Designing a nanobody against acyl carrier protein

Our target is acyl carrier protein from Fructilactobacillus: MDDKKVFLSVVQTVCNQFNVDAALVSPKTDFNKDLGADFVDLAKFIVEIEDEFGDVIPNDAAERIQTVNDLVNVIVESTNKKRKK

Our starting nanobody, numbered sequentially along its chain, is: EVQLVESGGGLVQPGGSLTLSCAASGFISSIPLIAWYRQAPGKKRELVAAITRSGLLMYMDSVKGRFTISRDNAKNSVYLQMNSLRAEDTAVYYCARYNLRRDEFDSWGQGTLVTVSS

The predicted pose of the binder on its target:
């Protein structure tokens, strides 16, 4: 899946869940520091992402996801691996 | 309607271990997020650990490295393995189902008491 398509979809989900303007969301946007996401907020967000993209988030990746770009990279890597194999 | 039943609580010495179980009456594999909460006497209920439908694991800081949440879809159960127990872990432990449409935990078990005392 294209990096831009993944980014835009993630941004749309961020805006819907956190009630923020898309113009204020960037790859550097931090879920905790910038959006105030707690444990439950992030878990809900991940469930929405998996509903859209499938099982693209490895079990060991959740602790590494701090920013929007972190999540986009995880999704892109997972999607690329499935297509190449 | 999904019903949840906790079990496995008891009295244990500091440093000891317990395994809590949460049995579901419905399909646990379709539940987006299942969590363990605990409530100590006179305290607010607090989130301890959670597991997503895909198997992603989450823990509060004070239990990381000591507690392990897991799921067995064939037995329709979620488990909380508690090791290196401390007095501050004493609480009633609840498992709960998150309802994505309602944006709330809307199904709770009755609770199982864990007491950590010498």
């Amino acid at each position: 899946m294209d990096d831009k398509k993944v980014f835009l979809s993630v941004v749309q989900t961020v805006c819907n869940q956190f009630n923020v303007d898309a113009a204020l969301v960037s790859p550097k946007t931090d879920f905790n520091k910038d959006l105030g996401a707690d444990f439950v907020d992030l878990a809900k967000f991940i469930v929405e992402i998996e509903d859209e993209f499938g099982d693209v988030i490895p079990n060991d990746a959740a602790e590494r996801i701090q920013t929007v770009n972190d999540l986009v990279n995880v999704i892109v890597e997972s999607t690329n691996k499935k297509r190449k194999k | 309607e999904v019903q949840l039943v906790e079990s496995g609580g008891g009295l244990v010495q500091p440093g000891g271990s317990l395994t809590l179980s949460c049995a579901a009456s419905g399909f646990i594999s379709s539940i987006p997020l299942i969590a363990w909460y605990r409530q100590a006497p006179g305290k607010k209920r607090e989130l301890v650990a959670a597991i997503t439908r895909s198997g992603l694991l989450m823990y509060m800081d004070s239990v990381k490295g000591r507690f392990t949440i897991s799921r067995d879809n064939a037995k329709n159960s979620v488990y909380l393995q508690m090791n290196s127990l401390r007095a501050e872990d004493t609480a009633v432990y609840y498992c709960a189902r998150y309802n994505l449409r309602r944006d709330e935990f809307d199904s709770w078990g009755q609770g199982t008491l864990v007491t950590v005392s010498s």

Every structure and binding outcome here is a prediction from a modeled complex, and none is measured.

1. We begin with M58L in the binder's CDR2. The starting design cannot be placed reliably on the target, so we can assign M58 no partners. The predicted effect on target engagement is negligible. The mutant has no dependable pose either, and we keep methionine.

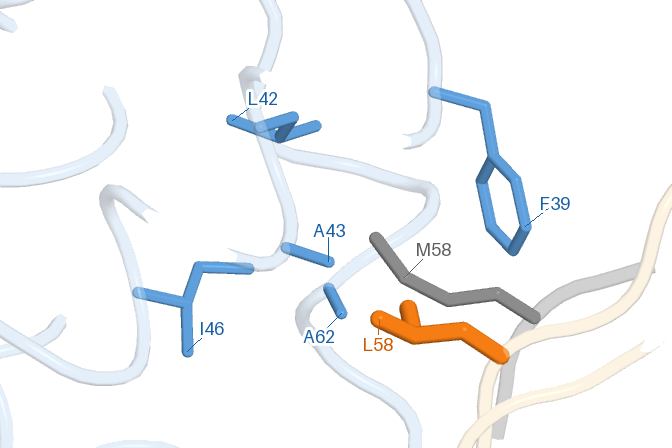
M58L is shown with the old side chain gray, the new one orange, and target residues F39, L42, A43, I46 and A62 blue. In every panel, a dashed line is a polar contact in that particular model; a bond that most other predictions lack is treated as absent in the text.

2. Next comes L56T, also in CDR2, where the leucine's partners are likewise unknown. With this substitution, predicted affinity stays about where it was. The smaller, polar side chain leaves the pose unresolved, so there are no contacts to interpret, and leucine stays.

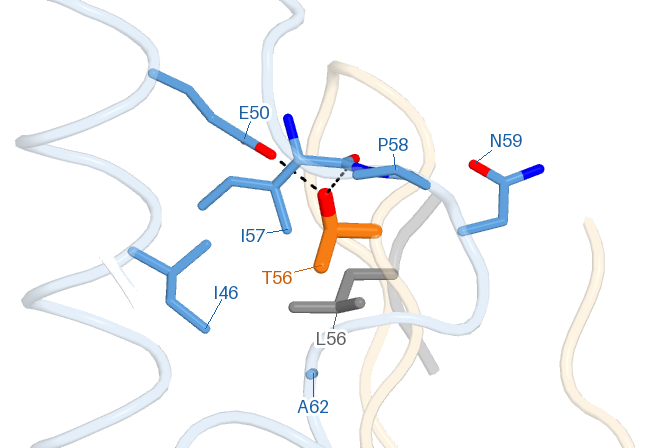
L56T is shown with target residues I46, E50, I57, P58, N59 and A62.

3. T52F replaces a small CDR2 threonine, again without assignable contacts, with an aromatic ring. In the modeled complex, this is a strongly affinity-enhancing change. The binder now has a well-defined pose, with F52 against target A43, I46, V47 and E50. The ring probably anchors it by covering this largely hydrophobic helical patch. This mutant becomes the best design so far.

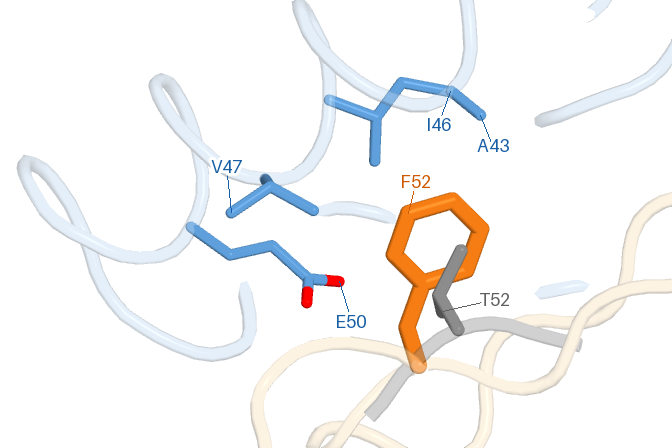
T52F is shown with target residues A43, I46, V47 and E50.

4. L56V shortens the CDR2 leucine, which now rests against target I46, I57 and N59. Predicted engagement is reduced relative to the best design so far. Valine reaches only target I57, and binder L57 loses its backbone hydrogen bond to target N59. Valine seems too short for this space, so we keep leucine.

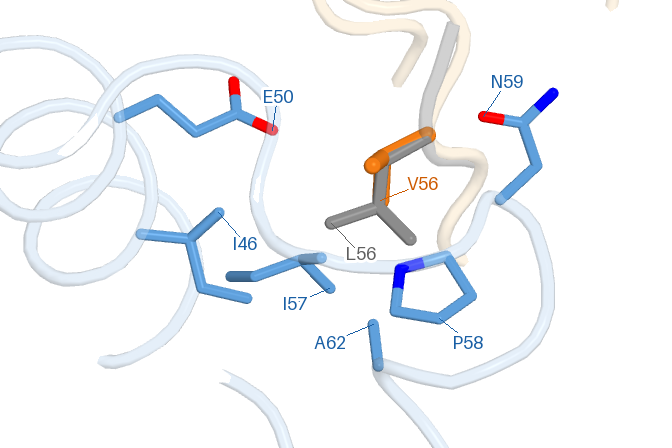
L56V is shown among target residues I46, E50, I57, P58, N59 and A62.

5. S54G removes the side chain of a CDR2 serine that hydrogen-bonds to target E50 and touches target D55. Affinity is expected to increase. Glycine bonds to E50 through its backbone, while binder R53 gains a salt bridge to target D55 and a hydrogen bond to the E50 backbone. Glycine may let the loop settle closer, outweighing some lost packing at binder F52 and L56. We carry S54G forward.

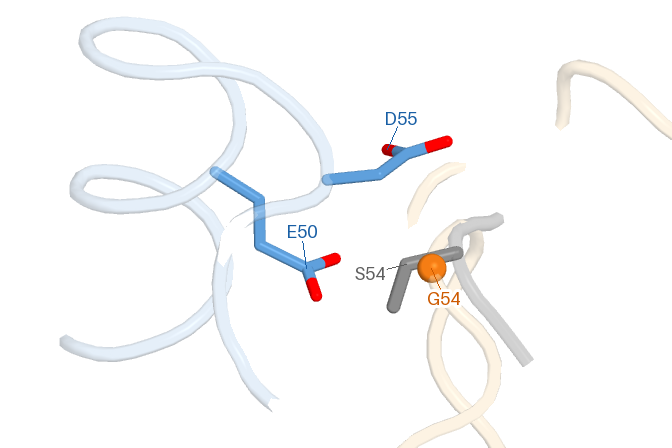
S54G is shown with target residues E50 and D55.

6. G54I puts a bulky, branched side chain on that glycine, whose backbone bonds to target E50. This is predicted to be a strongly affinity-reducing change. The binder can no longer be placed with confidence, which suggests that the loop cannot accommodate isoleucine in its bound shape. Glycine stays.

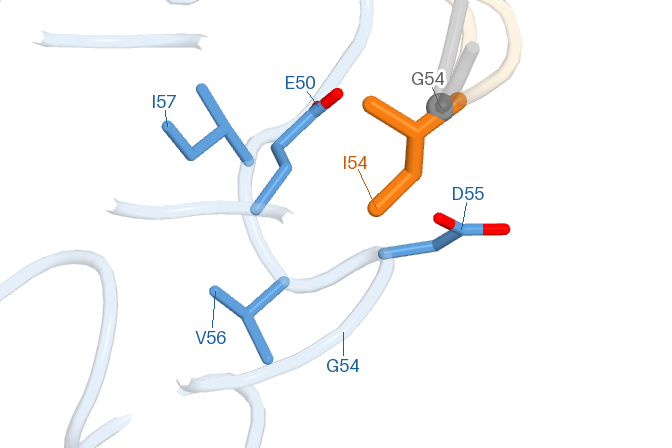
G54I is laid onto the earlier design's pose, with target residues E50, G54, D55, V56 and I57.

7. We move to CDR3 for L100R, where leucine lies against target V47 and D51. Predicted target engagement improves. Arginine keeps both contacts, reaches target E48, and forms salt bridges with E48 and D51, while binder D103 gains one with target K44. Arginine probably suits this spot because its long stem covers the valine while its charged tip meets the acids. L100R joins the best design so far.

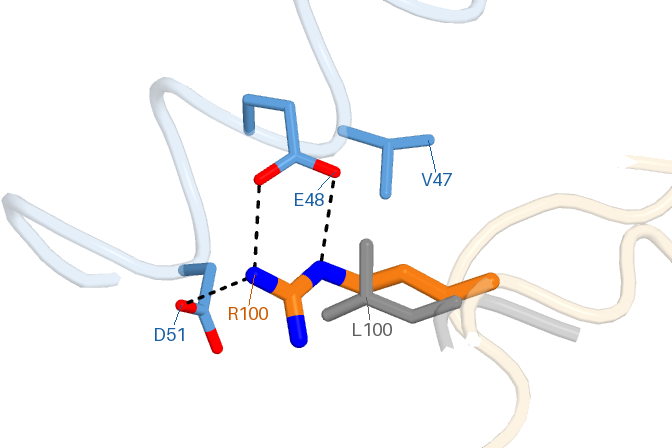
L100R is shown with target residues V47, E48 and D51.

8. L56Y enlarges the CDR2 leucine, which at this stage touches target I57, N59, A61 and A62. Affinity is expected to fall sharply. Tyrosine keeps target I57 and A61 but trades the others for I46 and I65, and the backbone-to-backbone hydrogen bond between binder L57 and target N59 disappears. The ring may wedge those backbones apart. We retain leucine.

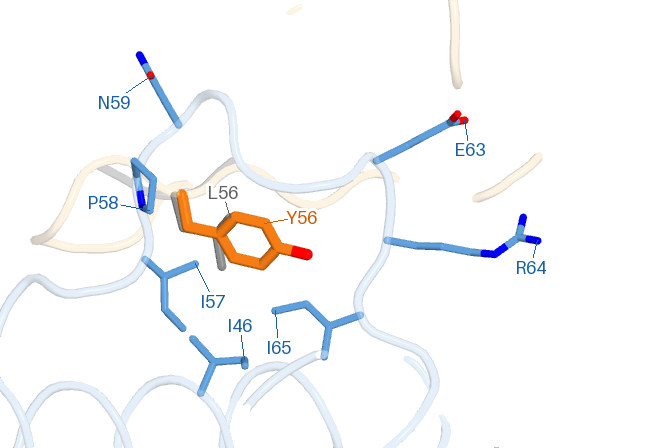
L56Y is shown with target residues I46, I57, P58, N59, E63, R64 and I65.

9. F52I exchanges the CDR2 ring covering target A43, I46 and V47 for a smaller hydrophobic group. In the modeled complex, the change reduces affinity. Isoleucine holds A43 and I46, but both it and binder Y98 are now out of contact with target V47. Hydrophobicity alone apparently cannot replace the ring's breadth, so phenylalanine stays.

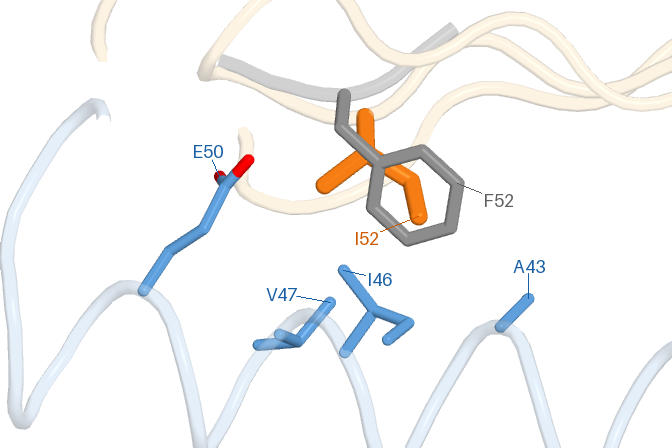
F52I is shown with target residues A43, I46, V47 and E50.

10. In CDR1, L33R puts a charge where leucine meets target A43 and V47. Predicted engagement is greatly reduced. Arginine keeps V47 and forms salt bridges with target E50 and D51, but it leaves A43. Binder P32 also loses target V47, and binder L57 loses its backbone bond to target N59. The new salt bridges apparently cannot pay for the disturbed fit, and we keep leucine.

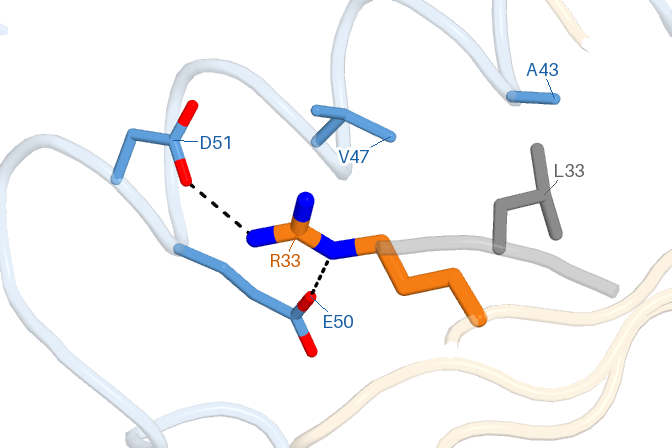
L33R is shown with target residues A43, V47, E50 and D51.

11. P32I replaces the neighboring CDR1 proline, which sits against target V47. Here affinity is predicted to drop steeply. Isoleucine still touches V47, so the local contact does not explain the result. Farther away, binder G54 loses its bond to target E50, and binder L56 loses target A61. Perhaps proline's rigidity helps position the adjacent loop. It stays.

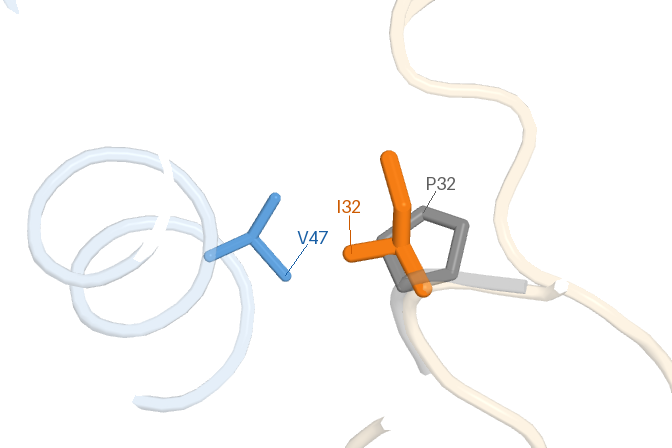
P32I is shown with target residue V47.

12. M58V shortens the CDR2 methionine that now reaches target F39 and L42. For the modeled complex, this is a large loss of affinity. Valine touches only F39, and other packing goes too: binder L33 on target V47, binder L47 on target V40, and binder M60 on target F39. Methionine's reach probably helps seat this whole hydrophobic cluster, so we keep it.

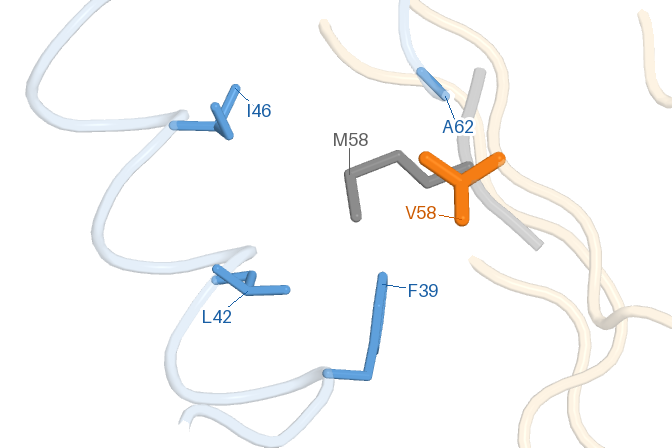
M58V is shown with target residues F39, L42, I46 and A62.

13. G54A adds a methyl group where the CDR2 backbone bonds to target E50. Computed engagement is lower than for the best design so far. Alanine touches target D55 but loses the E50 bond, and binder L56 leaves target A61 and A62. Serine, isoleucine and alanine all trail glycine, suggesting that this turn fits best without a side chain. We leave it that way.

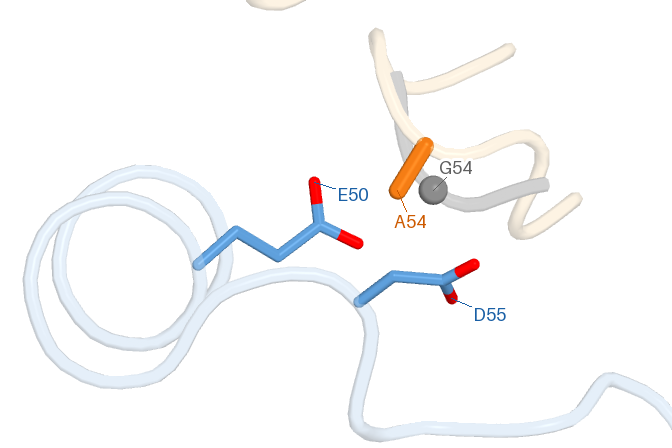
G54A is shown with target residues E50 and D55.

14. F52N puts a small amide in place of the CDR2 ring on target A43, I46 and V47. Affinity is expected to decrease greatly. Asparagine hydrogen-bonds to target E50 but gives up the packing, and binder G54 loses its own bond to E50. As with threonine and isoleucine, the likely problem is poorer coverage of the hydrophobic patch. Phenylalanine remains.

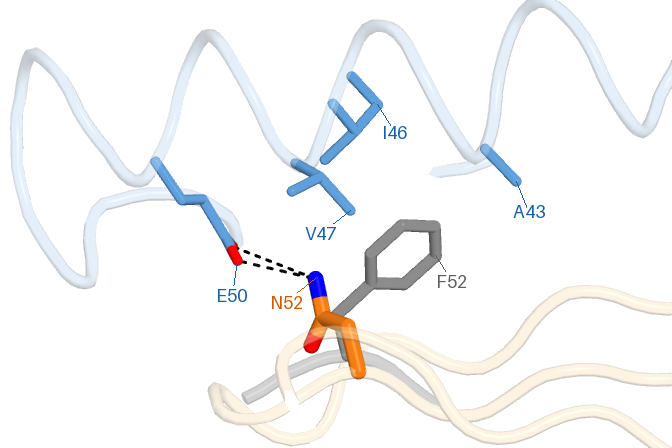
F52N is shown with target residues A43, I46, V47 and E50.

15. G55S adds a small polar side chain to a CDR2 glycine that only grazes target N59. The change is predicted to reduce affinity. Serine bonds to target D55 through both backbone and side chain, but binder L56 loses target A61. Binder L57 still bonds to target N59, though no longer backbone to backbone. That rearrangement may cost more than the new bonds provide, and we keep glycine.

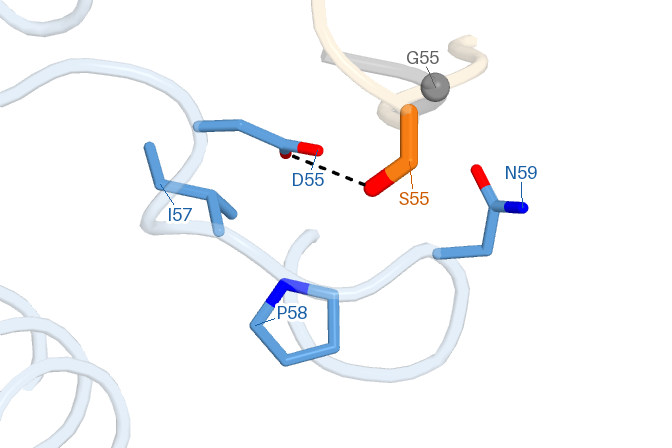
G55S is shown with target residues D55, I57, P58 and N59.

16. R53H replaces the CDR2 arginine that forms a salt bridge with target D55 and bonds to the backbone of target E50. Predicted engagement declines. Histidine makes a hydrogen bond to D55 in place of those interactions. Being shorter and mostly uncharged, it is probably a poorer partner for this acidic site. Arginine stays.

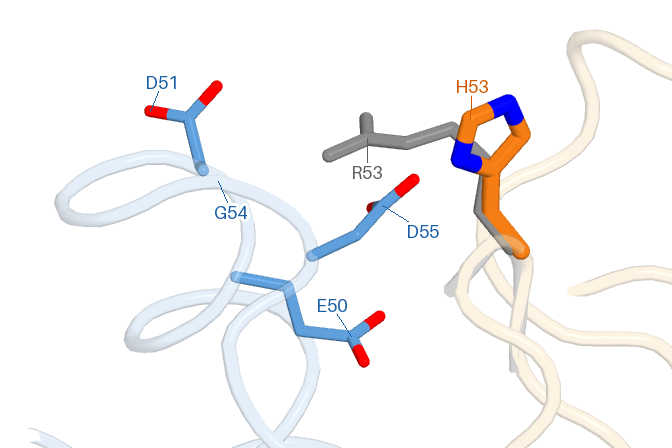
R53H is shown with target residues E50, D51, G54 and D55.

17. G55V puts a branched side chain on the CDR2 glycine that brushes target N59. Affinity is expected to fall a long way. Valine rests against N59, but the pose shifts. Binder F52 and R53 find new contacts, while binder L33 loses target V47, binder L47 loses target F39, and binder G54 loses its bond to target E50. As with serine, a side chain here seems to disturb the loop's fit, so we keep glycine.

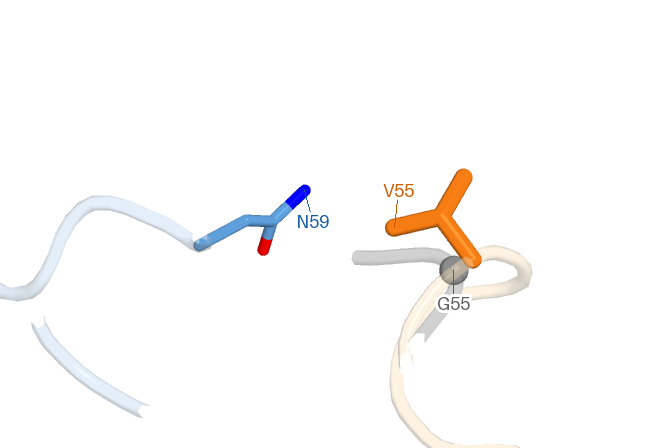
G55V is shown with target residue N59, the old binder laid onto the new pose.

The best design overall carries T52F, S54G and L100R. It has a confidently modeled interface and is predicted to bind far better than the start: EVQLVESGGGLVQPGGSLTLSCAASGFISSIPLIAWYRQAPGKKRELVAAIFRGGLLMYMDSVKGRFTISRDNAKNSVYLQMNSLRAEDTAVYYCARYNRRRDEFDSWGQGTLVTVSS

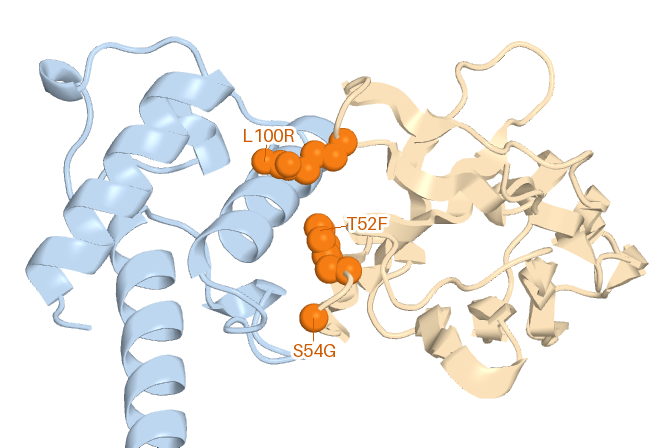
The whole final complex is shown with the target pale blue, the binder pale orange, and side chains that differ from the start as orange spheres.

So what does this target want from a binder? The predictions favor hydrophobic cover for its helical face. An aromatic ring at binder position 52 spans target A43, I46 and V47, supported by binder P32, L33 and Y98. The binder's long M58 reaches target F39 and L42, and its framework residues L47 and M60 also meet F39.

Around that core, they favor arginines at binder positions 53 and 100, the first facing target D55 and the second target E48 and D51. Binder D103 and K64 add salt bridges to target K44 and E63, respectively, though no mutant tests them. In CDR2, they favor glycines at 54 and 55 and a leucine-sized residue at 56, which go with backbone hydrogen bonds to target E50 and N59.

They disfavor side chains on those glycines, a shorter or bulkier residue at binder position 56, shortening M58, and replacing P32 with isoleucine. Above all, they warn against trading hydrophobic packing for a new hydrogen bond or salt bridge: added charge helps here when the existing packing survives.